# Binding the helix and strand edge of BolA

The binder covered a surface of the *Escherichia coli* transcriptional regulator BolA where a helix lay beside an exposed β-strand. The helix offered nonpolar and charged side chains, and the strand offered backbone groups for hydrogen bonding.

Target sequence: MMIRERIEEKLRAAFQPVFLEVVDESYRHNVPAGSESHFKVVLVSDRFTGERFLNRHRMIYSTLAEELSTTVHALALHTYTIKEWEGLQDTVFASPPCRGAGSIA

Starting minibinder, 63 residues: QNPRVVIRYFEKDGRDYVYLEADSIEAAFDALERLGFDSDEGILATRRDDGRYALILRRRRNQ

Co-folded model of the target and the binder:
Amino acid sequence: MMIRERIEEKLRAAFQPVFLEVVDESYRHNVPAGSESHFKVVLVSDRFTGERFLNRHRMIYSTLAEELSTTVHALALHTYTIKEWEGLQDTVFASPPCRGAGSIA
Amino acid sequence: QNPRVVIRYFEKDGRDYVYLEADSIEAAFDALERLGFDSDEGILATRRDDGRYALILRRRRNQ
């Protein structure tokens, strides 16, 4: 099983997300082809309601502890409650803010 | 030399970030909680070749 697929399966089981995107971004880094070592995760779940941002990350790292200790070297996380996610979709964006620093709202 | 946690702040594109190194993911999150660092963007944890972990978080904007 691909590492990306394993991450997807574990996150779906743990968080029942309304939206989940797991992207292997290893190609954007100086790593051997096929390394599967750098990932971006976008995870939208009501399991995050009432949770501080750091605890959301702690929950995800706990779920993926095995992968993070062995094969995954970098994991970028973007977590949202459903309400937060709906708020972003109501905001028309002109594109990602310059240099990725704009509002997240 | 760096027995526990290394913390460095930096700025990029008008936003404040923290770079943090720790011997474990748990130590990193404990340090962030002790600092009261309020974040609004999930930023990577990466495992260094020396077995330590590095985290980057973006500070929540006061708005």

The binder's first helix rested against target L54, H57, R58 and Y61, while its third strand paired with target H73, L75 and L77. All structures and binding outcomes here were predicted by computer, not measured. Each candidate was made from, and compared with, the best design so far, called the parent.

## Along the target helix

The R15K/S39A form of the binder was predicted to grip the target about as tightly as the parent, and was not kept. Binder position 15 had no steady target contact with either side chain. In a binder loop, S39 had touched target F53, whereas A39 touched target L54, trading one nonpolar neighbor for another.

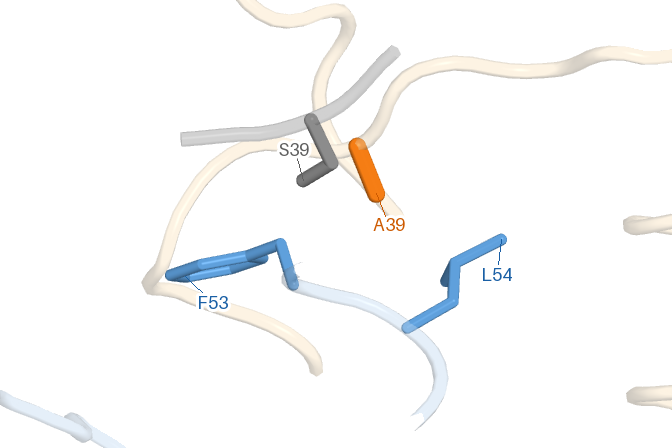
Binder S39A near target F53 and L54, with the old side chain gray, the new one orange and target residues blue. Throughout, dashed lines are the polar contacts of just the one model drawn; the text goes by what most predictions agree on, which may be fewer bonds.

Carrying D30Q/E33W, the modelled complex appeared less stable than the parent. On the binder helix, D30 had formed a salt bridge with target R58, and E33 had grazed target R52, L54 and R58. Removing two acids beside these arginines plausibly cost attraction, but the candidate could not be placed reliably, leaving its contacts unknown.

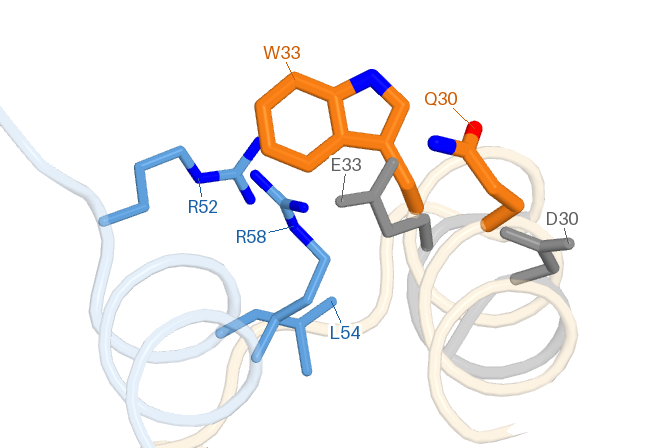
Binder D30Q/E33W with target R52, L54 and R58.

In this binder, R15N/L55M did not appreciably alter predicted binding, and the parent stayed. Binder position 15 again had no steady partner. On the binder's fourth strand, L55 had leaned on target Y61, which M55 only brushed, suggesting that this contact mattered little.

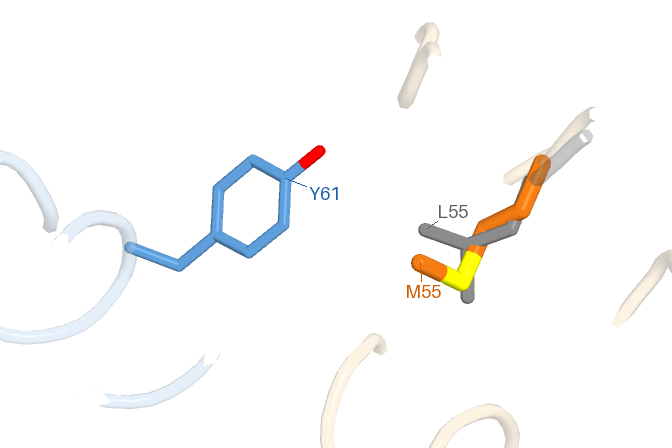
Binder L55M beside target Y61.

## The paired strand and its loop

The I43A/A45L form was predicted to grip the target far more tightly, and became the parent. Both edits lay on the binder's third strand. Where I43 had made only glancing contact, A43 settled against target H57 and Y61 and formed a backbone hydrogen bond with target L77. Binder L45 kept alanine's contacts with target Y61 and L75 and also reached target L68. The smaller residue may have let the strand approach while the larger filled nonpolar space, though neither edit was tested alone.

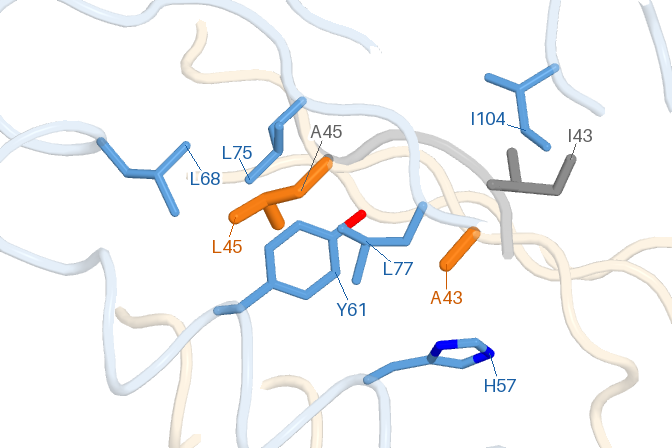
Binder I43A/A45L among target H57, Y61, L68, L75 and L77.

With L32A/S39A/E41R, the computed complex appeared more stable than the parent, and all three edits were carried forward. In the binder loop, R41 retained glutamate's contacts with target F53, T79 and Y80, adding a salt bridge to target E84 and another hydrogen bond to the T79 backbone. Binder A39 exchanged serine's hydrogen bond to target H57 for contact with target L54, which binder position 32 still touched. The new charge pair was a plausible contributor, but was not isolated.

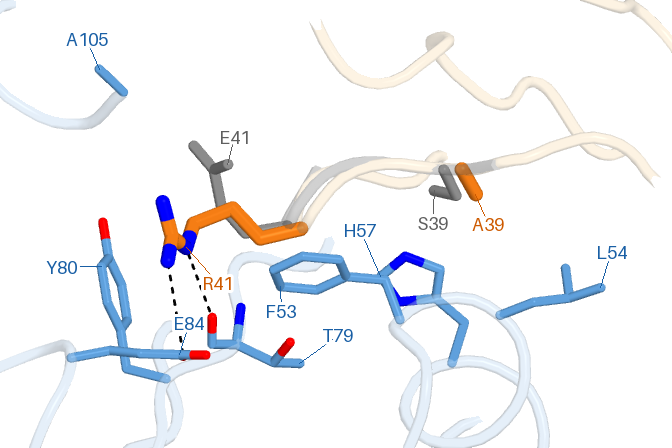
Binder S39A/E41R with target F53, L54, H57, T79, Y80 and E84.

D40W/R47N sharply reduced predicted binding. Binder position 40 kept its backbone hydrogen bond to target H57. At the strand's far end, binder R47 had bonded to the backbone of target L68 and T70 and lain against S69. The shorter N47 held target L68 and H73 but lost S69 and T70. Arginine's reach probably mattered, although the bulky tryptophan may also have disturbed the loop.

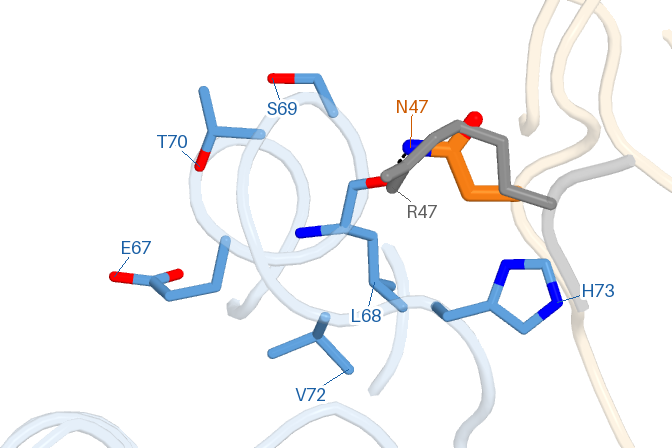
Binder R47N near target L68, S69, T70 and H73.

## The helix face and its flanks

The F29R/R41I form was expected to hold the target far less tightly. Binder F29 had nestled among target L54, H57, R58 and Y61, so arginine would bring positive charge into a largely nonpolar contact beside R58. Binder I41, meanwhile, could not form arginine's salt bridge to target E84. Both explanations were inferences, since no trustworthy bound arrangement emerged.

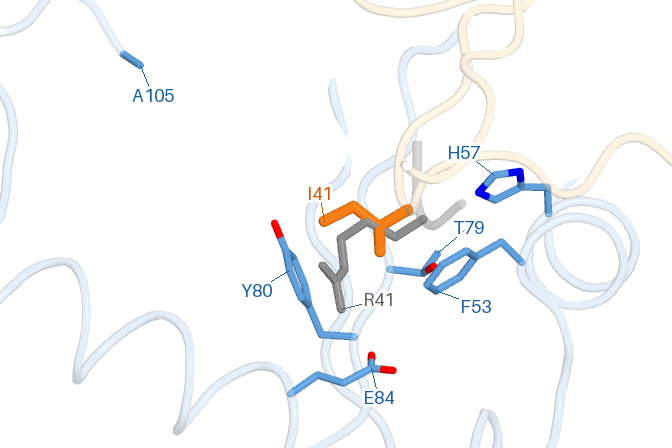
Binder R41I with target F53, T79, Y80 and E84.

Carrying F29W/E33W/T46Y, the modelled complex looked much less stable than the parent. Binder W29 kept phenylalanine's neighbors but lost its backbone hydrogen bond to target R58. Binder W33 gave up glutamate's salt bridge to target R52 and scarcely reached L54, while binder Y46 still met target A74 and added A101. Lost charge pairing and extra bulk on the helix could each have contributed.

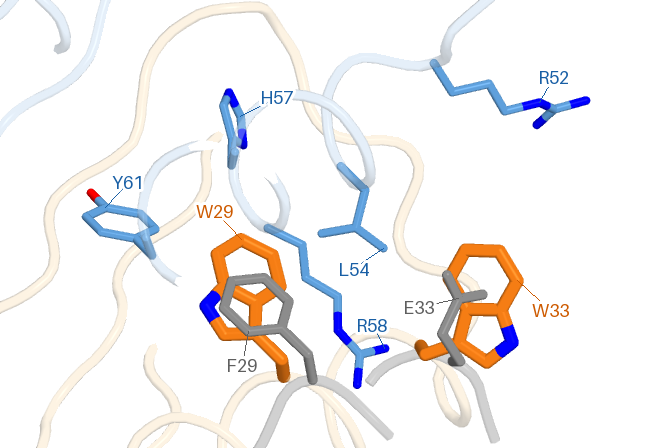
Binder F29W/E33W facing target R52, L54, H57, R58 and Y61.

In this binder, T46L/L57F/R60F greatly weakened computed binding. Binder positions 46 and 57 kept their respective target partners, A74 and L54, but loop residue F60 lost arginine's contact with target F53. The binder helix also lost contacts, including the bridge from E33 to target R52, perhaps because the larger F57 nudged it aside.

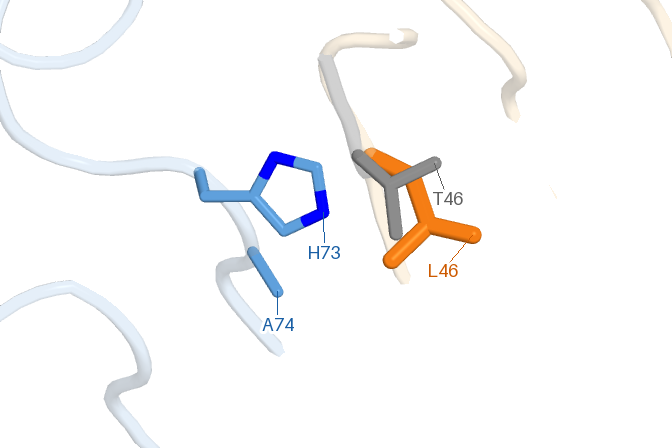
Binder T46L beside target H73 and A74.

## Across the strand edge

The D40G/L44K form was predicted to grip about as tightly as the parent, which was retained. Binder G40 still bonded to target H57 through its backbone, which required no side chain. Binder K44 lay against target A76 as leucine had, presumably using the nonpolar stem of lysine.

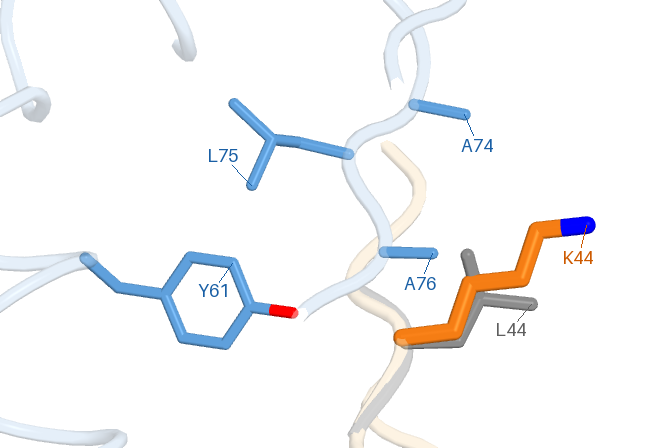
Binder L44K near target Y61 and A76.

With R41D/L44V, the modelled complex appeared slightly less stable than the parent. Binder D41 lost the salt bridge to target E84, but stayed against target F53 and Y80 and hydrogen-bonded to H78 and Y80. Binder V44 still touched target A76 and added P96 and C98. These contacts may have offset much of the loss.

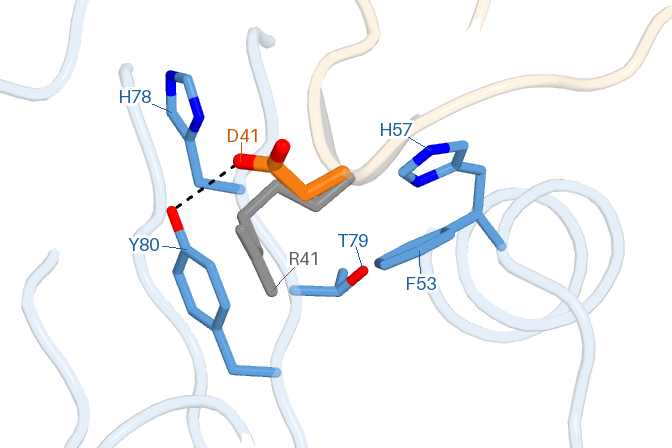
Binder R41D near target F53, H78, T79 and Y80, with the old binder laid onto the new pose.

R41D/L57I cut predicted binding steeply. Binder D41 again lacked the salt bridge, and this time also lost backbone pairing with target T79. Binder I57 kept leucine's contact with target L54 and added H57. The milder result of R41D/L44V cast suspicion on the branched shape of I57, although V44 might instead have cushioned that earlier candidate.

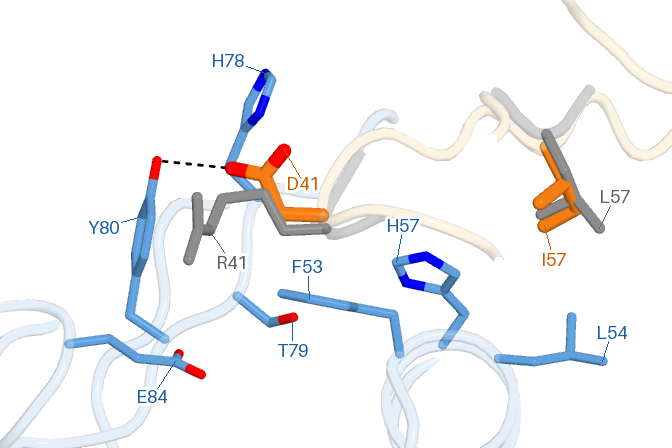
Binder R41D/L57I with target F53, L54, H57, T79, Y80 and E84.

The E26D/A43K/R47V form gripped far less tightly in the prediction, and the binder shifted on the target. Its shorter D26 lost glutamate's bonds to target R58 and S62. Binder K43 touched target A76 instead of H57, Y61 and L77, and binder V47 kept none of arginine's contacts. With three attachment points disrupted together, no single edit could be blamed.

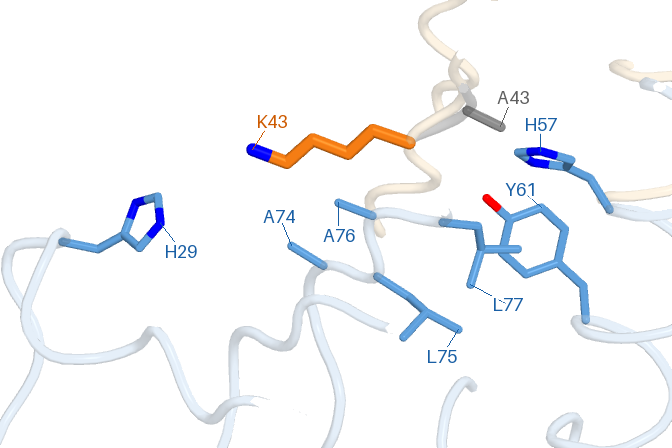
Binder A43K among target H57, Y61, A76 and L77.

Carrying G42T/T46I, the computed complex appeared slightly more stable than the parent, and both edits were kept. Binder G42 had only skimmed target H78, whereas T42 pressed against it and formed a hydrogen bond. Binder I46 touched target A74 more lightly than threonine had, so the contacts pointed toward T42 without proving its role.

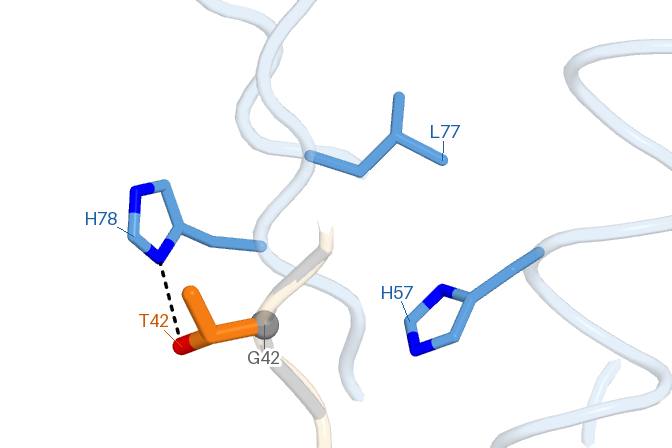
Binder G42T beside target H57, L77 and H78.

## The whole interface

The best design combined L32A/S39A/E41R/G42T/I43A/A45L/T46I and was predicted to bind far better than the starting design.

Final sequence: QNPRVVIRYFEKDGRDYVYLEADSIEAAFDAAERLGFDADRTALLIRRDDGRYALILRRRRNQ

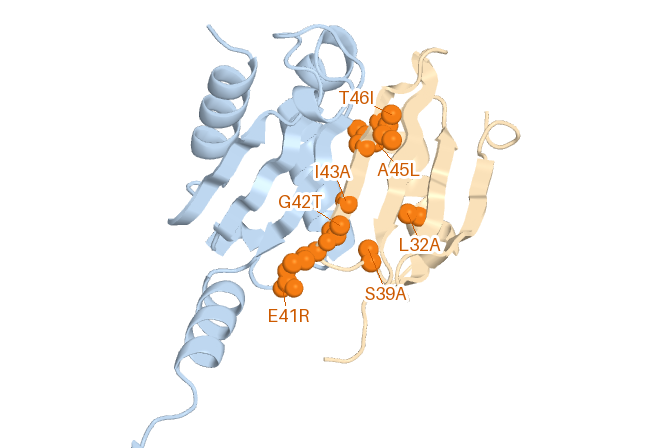
The final complex, with the target pale blue, the binder pale orange and side chains that differ from the start as orange spheres.

The predictions favored a binder strand paired along BolA's edge, with small A43 against target H57 and Y61, larger nonpolar L45 reaching target L68, and long R47 bonding to the target backbone. Binder R41 near target E84 and T42 beside target H78 appeared to offer smaller benefits. On the binder helix, the favored arrangement was aromatic F29 flanked by acidic E26, D30 and E33, facing target R58 and R52.

Binder positions 15, 44 and 55 seemed tolerant. The changes to avoid, all judged in combination with other edits, were removing the helix acids, replacing F29 or L57, shortening R47, and putting a long, charged side chain at binder position 43.